# Fitting a minibinder to an Austropuccinia psidii gag domain protein

How do you grip a surface where oily side chains sit beside charged ones and exposed backbone? A binder has to cover the greasy parts without stranding polar groups away from water. That is the problem posed by this mostly helical site on a retrotransposon gag domain-containing protein from Austropuccinia psidii MF-1.

The target sequence, possibly one domain of the protein: MEFIRGIDMIKEDFQLPDRLVTARFNTLFTGSPHRWYMKLRQAHGHQRWTWWKTQIINKWANDARRFKVETAFESSKFNADKDKALPWFCQQKDRLTALYPDMSELMIHRKIL

The starting minibinder, 71 residues long: MRLRVVSRRPLDRLVVYPIDSVEPLETRRIDDRTYEFPVPDPSRLYIVIMQYANGEDFGEGFGQFFILRPN

The predicted pose of the binder on its target:
């Protein structure tokens, strides 16, 4: 994750204590990450950078992957010049199954077709 | 010394810290892509944090940042 690598790099290069890294989180996080940060900060108090790294990875690595799959599904349009019908449909079905493991075959077919 | 940071993308906010301080500098928004701020001590390093407009959905709710060497 680019954010974590960036923080690790400046901590190493400039020998920053965890205090200076974590004190800037209120500015480093915006939107949904900021709301998530505030909740965890309230519940768990001051924590070291290694603890925050684990929380960020656990929360956002899966969300970023899910968003990528969602975007790919919604942006893919069947193109008869480029696509074969069955492989294209199977790829879209695989995307929906990854997003919604419990979705019925009927709903999968309705969403794609 | 005063410096300007010009972003390729619109910013909601730009914040500048001396690298060893938790107190940000005062910044002035010139337009949606441009911020100006004083550099009280050009021999220090600074961290510039950029908060892009509408960036949350692409992981950009984790602020982008760089280290500034004024000299």
């Amino acid at each position: 994750m680019e954010f974590i690598r960036g923080i690790d790099m400046i901590k190493e290069d400039f020998q920053l204590p965890d205090r200076l890294v974590t004190a800037r989180f209120n500015t480093l996080f915006t939107g949904s990450p900021h709301r998530w940060y505030m909740k965890l900060r309230q519940a768990h108090g001051h924590q070291r950078w290694t603890w925050w790294k684990t929380q960020i990875i656990n929360k956002w690595a899966n969300d970023a992957r899910r968003f990528k799959v969602e975007t790919a599904f919604e942006s893919s349009k069947f193109n008869a010049d480029k696509d074969k019908a069955l492989p294209w449909f199977c790829q879209q079905k695989d995307r929906l199954t990854a997003l919604y493991p419990d979705m019925s075959e009927l709903m999968i077919h309705r969403k794609i077709l | 010394m005063r410096l300007r940071v010009v972003s390729r993308r619109p910013l909601d906010r730009l914040v500048v810290y001396p690298i060893d301080s938790v107190e940000p500098l005062e910044t002035r928004r010139i337009d949606d892509r441009t911020y100006e701020f004083p550099v009280p001590d050009p021999s220090r390093l600074y961290i510039v944090i950029m908060q892009y407009a509408n960036g949350e959905d692409f992981g950009e709710g984790f602020g982008q940042f760089f280290i500034l060497r004024p000299n």

All structures and binding effects here are computed, not measured. Each round makes one change to the best design so far.

## Round 1: Does Gln51 to Asn improve or worsen binding?

It improves predicted binding, and the change is kept. Both amides, on binder strand 5, hydrogen-bond to the target's Thr27 backbone and touch its Thr30. With the shorter Asn, the binder's Arg13 also reaches the backbone of target Thr27 and Phe29, which may explain the gain.

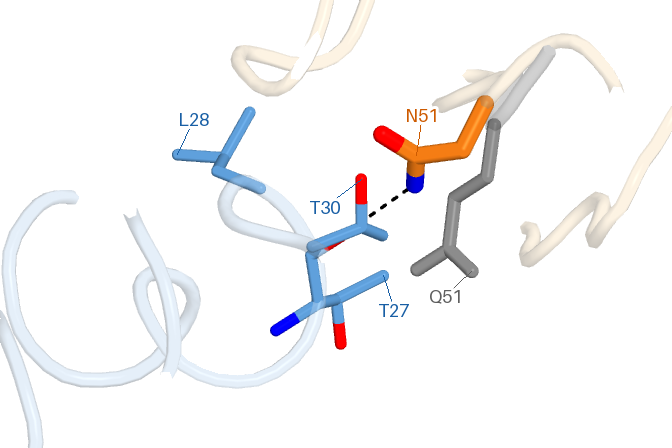
Gln51 to Asn beside Thr27, Leu28 and Thr30, with the old side chain gray, the new one orange and target residues blue. Here and below, any dashes link polar atoms that lie close in one sampled model; the discussion ignores those that don't recur across predictions.

## Round 2: Which binds more tightly, Ile49 to Lys or the best design so far?

The best design so far, by a wide predicted margin. Ile49, also on strand 5, rests against the target's Arg24, Thr27 and Leu28. With Lys, the binder finds no reliable placement, probably because a positive charge suits neither oily Leu28 nor positive Arg24.

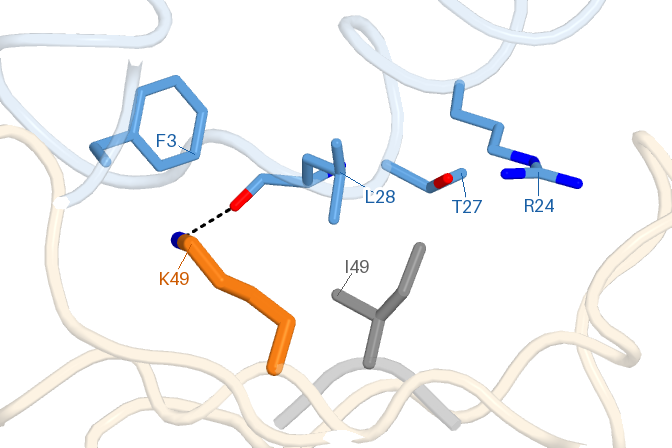
Ile49 to Lys, with target Phe3, Arg24, Thr27 and Leu28.

## Round 3: How does Ile67 to Lys alter the interaction?

The modelled interaction is greatly diminished. Ile67, on strand 6, covers the target's Ile10 and Phe14. Lys reaches only Phe14, and binder Ile49 loses target Arg24. A flexible, charged chain seems a poor cover for this hydrophobic patch.

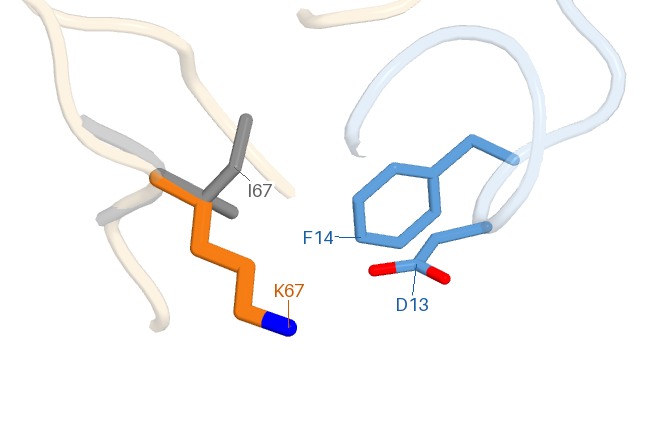
Ile67 to Lys near target Asp13 and Phe14, with the old binder laid onto the new pose.

## Round 4: Is Leu45 to Gln better or worse for binding?

Neither: it looks neutral in the prediction, so Leu stays. Both side chains touch the target's Phe14 from a binder loop, although binder Ile49 again loses target Arg24. This position apparently tolerates a polar amide.

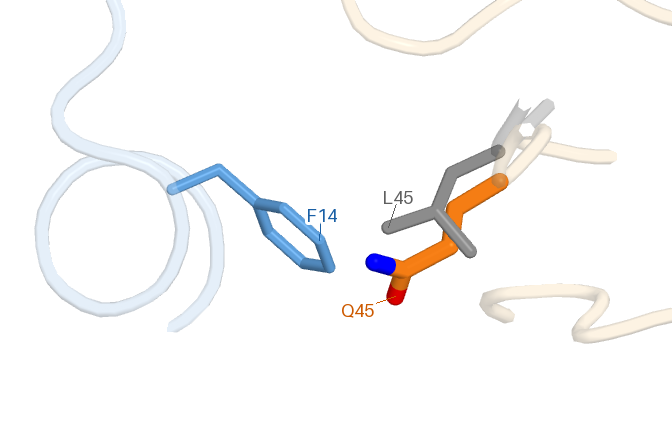
Leu45 to Gln beside target Phe14.

## Round 5: Does Val22 to Lys bind more tightly than the best design so far?

No, it is predicted to bind more weakly. Val22, in a loop, touches the target's Ala23, while Lys finds no lasting partner. The binder's Pro18 also loses its backbone hydrogen bond to target Arg24. Repulsion from the target's Arg19 and Arg24 is a plausible cause.

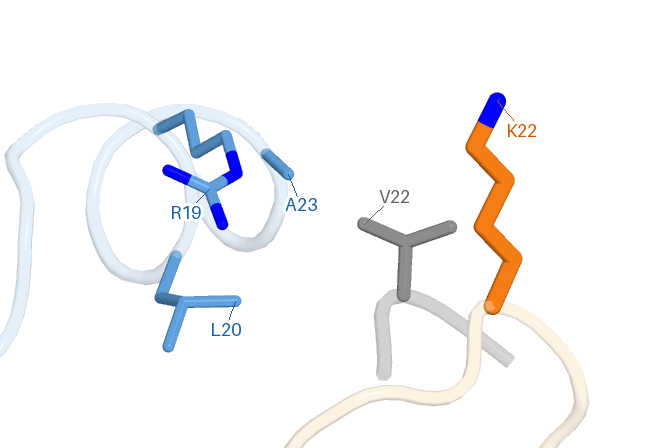
Val22 to Lys, with target Arg19, Leu20 and Ala23.

## Round 6: What does Glu56 to Thr do to the interaction?

It enhances the modelled interaction, and Thr is carried forward. Glu56, in a loop, touches the target's Gly31 and hydrogen-bonds to its Ser32. Thr makes no consistent contact with the target, so the contacts do not explain the gain.

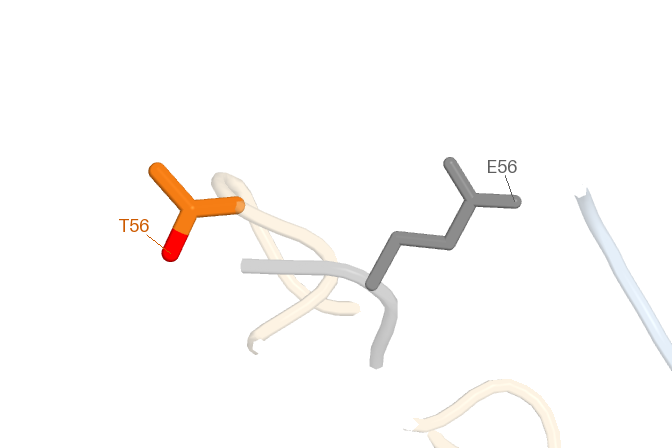
Glu56 to Thr, with the old binder laid onto the new pose and no target residue close enough to draw.

## Round 7: Does Ile67 to Leu help or hurt binding?

It hurts predicted binding. Leu still meets the target's Ile10 and Phe14, but binder Ile19 loses that Phe14 and binder Ile49 loses target Arg24. Leu and Ile differ only in branching, which suggests that shape matters here as well as greasiness.

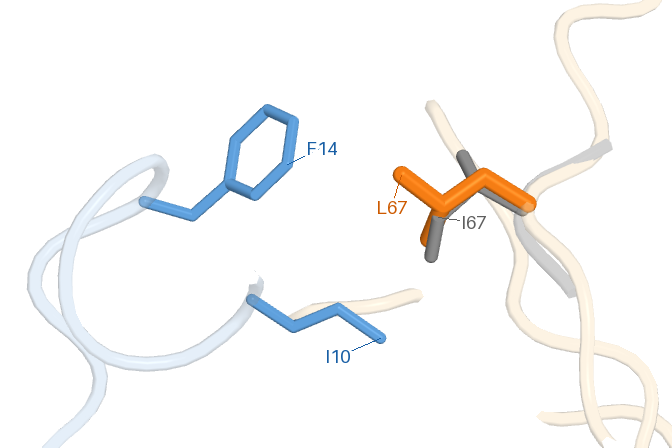
Ile67 to Leu against target Ile10 and Phe14, with the old binder laid onto the new pose.

## Round 8: Which holds the target better, Glu60 to Asp or the best design so far?

Their predicted binding looks equivalent, so Glu stays. Either acid merely grazes the target's Pro33 from a binder loop, so shortening it probably has little to disturb.

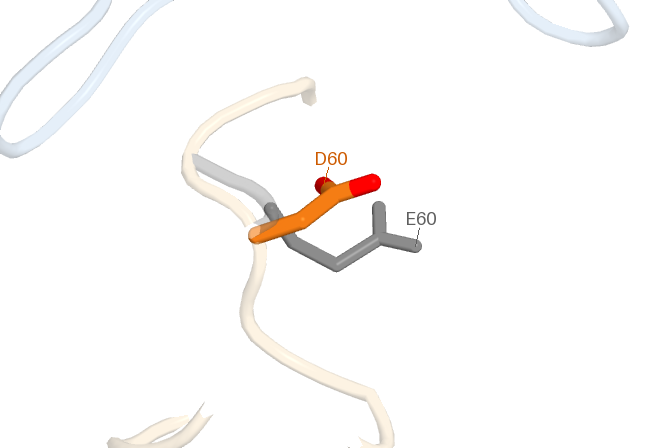
Glu60 to Asp, with no target residue close enough to draw.

## Round 9: How does Ile19 to Trp affect the interaction?

It diminishes the modelled interaction. Like Ile, Trp at this loop position touches the target's Phe14 and Leu16 and makes a backbone hydrogen bond to its Arg24. The large ring gains no new partner, but the contacts give no clear reason for the loss.

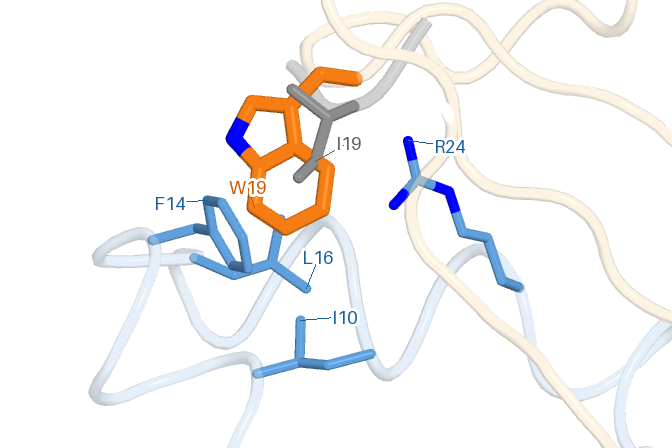
Ile19 to Trp among target Ile10, Phe14, Leu16 and Arg24.

## Round 10: Does Val22 to Asp improve or worsen binding?

It improves predicted binding and joins the best design so far. Asp trades Val's contact with target Ala23 for a salt bridge to target Arg24. Nearby, binder Ile19 moves from the target's Phe14 to its Leu20, and binder Phe65 gains target Leu16 and Arg24. Together with the Lys result, this suggests that the positive surface here prefers a negative partner.

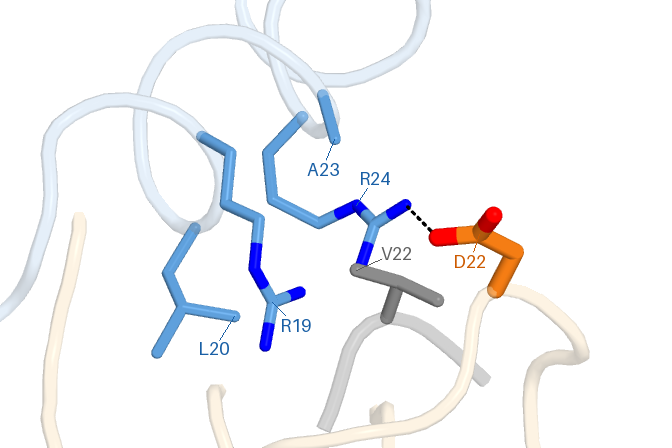
Val22 to Asp, with target Arg19, Leu20, Ala23 and Arg24.

## Round 11: Which binds more tightly, Tyr17 to Glu or the best design so far?

The best design so far is predicted to bind much more tightly. Tyr17, on strand 2, lies against the target's Arg24 and Thr27 and hydrogen-bonds to the latter. Glu gives this up for a salt bridge to Arg24, while binder Asp22 loses its own. The likely cost is sacrificing the ring and its hydroxyl just to relocate a charge pair.

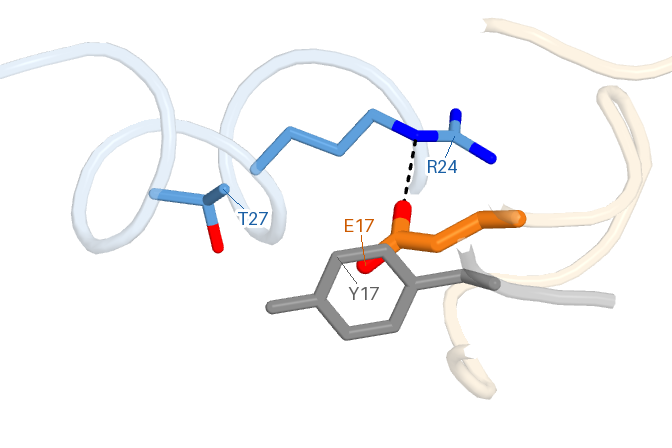
Tyr17 to Glu beside target Arg24 and Thr27.

## Round 12: How does Asn51 to Ser alter the interaction?

The modelled interaction is sharply diminished. Asn hydrogen-bonds to the target's Thr27 backbone and touches its Thr30, whereas Ser only brushes them. Ser is probably too short to make the bond that both Gln and Asn manage.

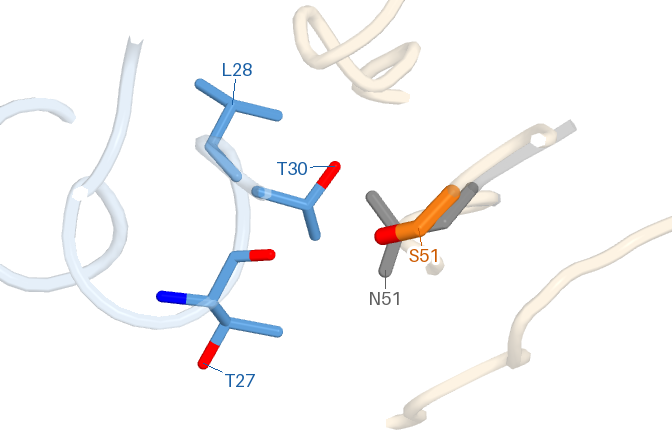
Asn51 to Ser near target Thr27, Leu28 and Thr30.

## Round 13: Is Phe62 to Tyr better or worse for binding?

Worse, according to the prediction. From a binder loop, Phe62 nestles among the target's Met1, Phe3, Phe29, Pro33 and Trp60. Tyr adds a hydrogen bond to Trp60 but loses Met1. In so oily a pocket, that bond may not repay the cost of pulling a hydroxyl out of water.

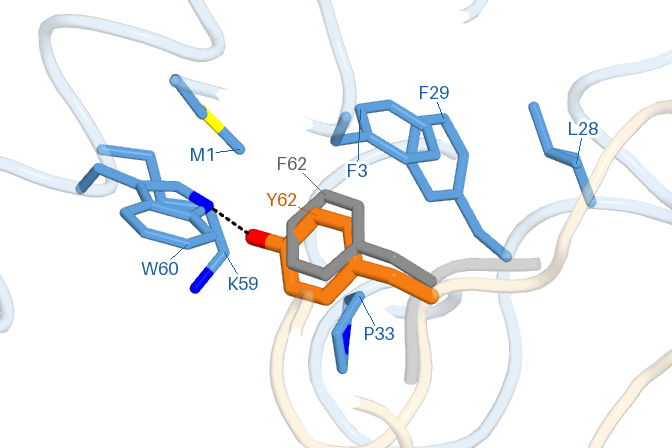
Phe62 to Tyr among target Met1, Phe3, Phe29, Pro33 and Trp60.

## Round 14: Does Gly63 to Lys bind more tightly than the best design so far?

No, its predicted binding is far weaker. Gly63, in the same loop, forms a backbone-to-backbone hydrogen bond with the target's Leu28. Lys keeps that bond and adds contacts with target Thr27, Leu28 and Thr30. However, the binder shifts, and its Asn51 loses the bond to Thr27. There seems to be little room for a side chain.

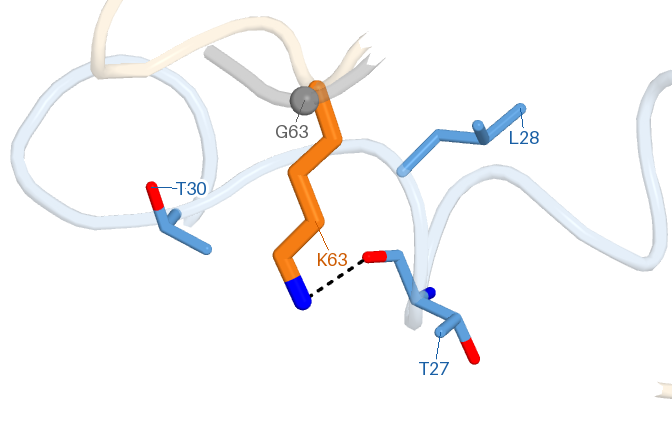
Gly63 to Lys by target Thr27, Leu28 and Thr30, with the old binder laid onto the new pose.

## Round 15: What does Gly63 to Pro do to the interaction?

It greatly diminishes the modelled interaction, leaving no dependable bound arrangement. Pro lacks a backbone NH and restricts the chain, which could disrupt Gly's pairing with target Leu28. Like Lys, it also adds bulk where space appears scarce.

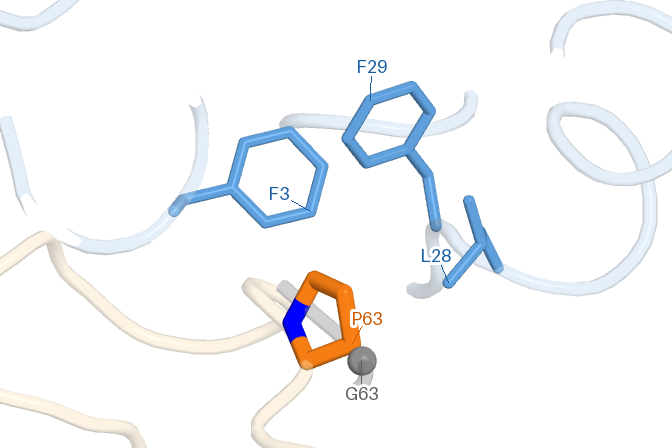
Gly63 to Pro, with target Phe3, Leu28 and Phe29.

## Round 16: Does Phe62 to Val help or hurt binding?

It hurts predicted binding. Val still touches the target's Phe3, Phe29 and Pro33 but misses its Met1 and Trp60, and binder Phe65 loses target Leu16 and Leu28. Taken with Tyr, this suggests a pocket that needs a side chain both large and nonpolar.

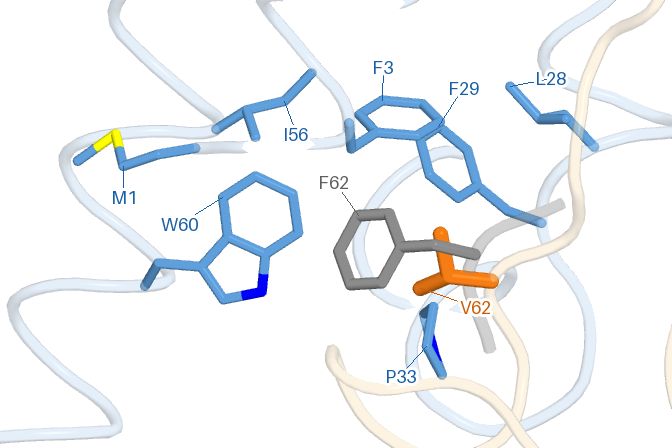
Phe62 to Val among target Met1, Phe3, Phe29, Pro33 and Trp60.

## Round 17: Which holds the target better, Ile67 to Phe or the best design so far?

The best design so far, by a large predicted margin. Phe keeps Ile's contacts with target Ile10 and Phe14, but the binder's Ile19 changes partners and its Asp22 loses the salt bridge to target Arg24. As with Leu, a different shape seems to unsettle contacts elsewhere.

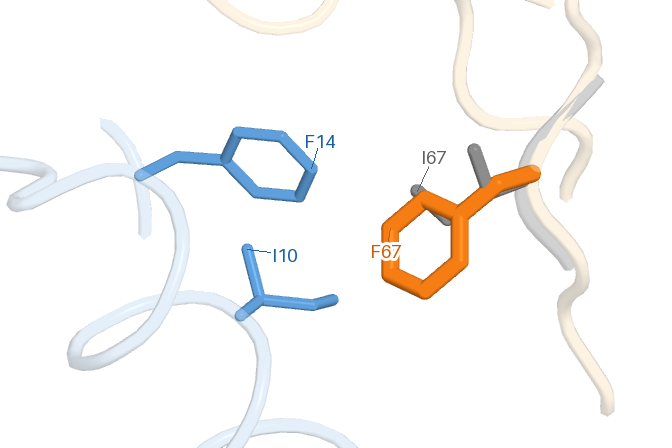
Ile67 to Phe against target Ile10 and Phe14, with the old binder laid onto the new pose.

## What this target wants from a binder

The best design overall combines Gln51 to Asn, Glu56 to Thr and Val22 to Asp. It is predicted to bind far better than the start, with a confidently modelled interface.

Its sequence: MRLRVVSRRPLDRLVVYPIDSDEPLETRRIDDRTYEFPVPDPSRLYIVIMNYANGTDFGEGFGQFFILRPN

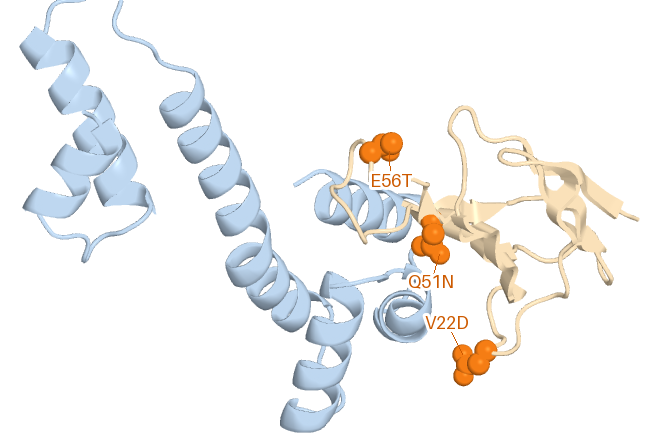
The whole final complex, with the target pale blue, the binder pale orange and side chains that differ from the start as orange spheres.

The predictions favor well-fitted hydrophobic side chains on the binder: Phe62 in the pocket by target Phe3 and Trp60, Ile49 against target Leu28, and Ile67 over target Ile10 and Phe14. Binder Phe65 also covers this oily surface, though it was never varied.

For the polar parts, they favor binder Tyr17 across target Arg24 and Thr27, an acid at binder position 22 to pair with Arg24, and Asn51 reaching the Thr27 backbone. Gly63 lets the binder's backbone lie close to target Leu28. Binder positions 45 and 60 tolerate the changes tried, and Thr is preferred to Glu at 56 for reasons that remain unclear.

They disfavor Lys at binder positions 22, 49 and 67, added bulk at 19 and 63, and too short a side chain at 51 or 62. Even a new hydrogen bond or salt bridge can lower predicted binding when it comes at the expense of an existing fit.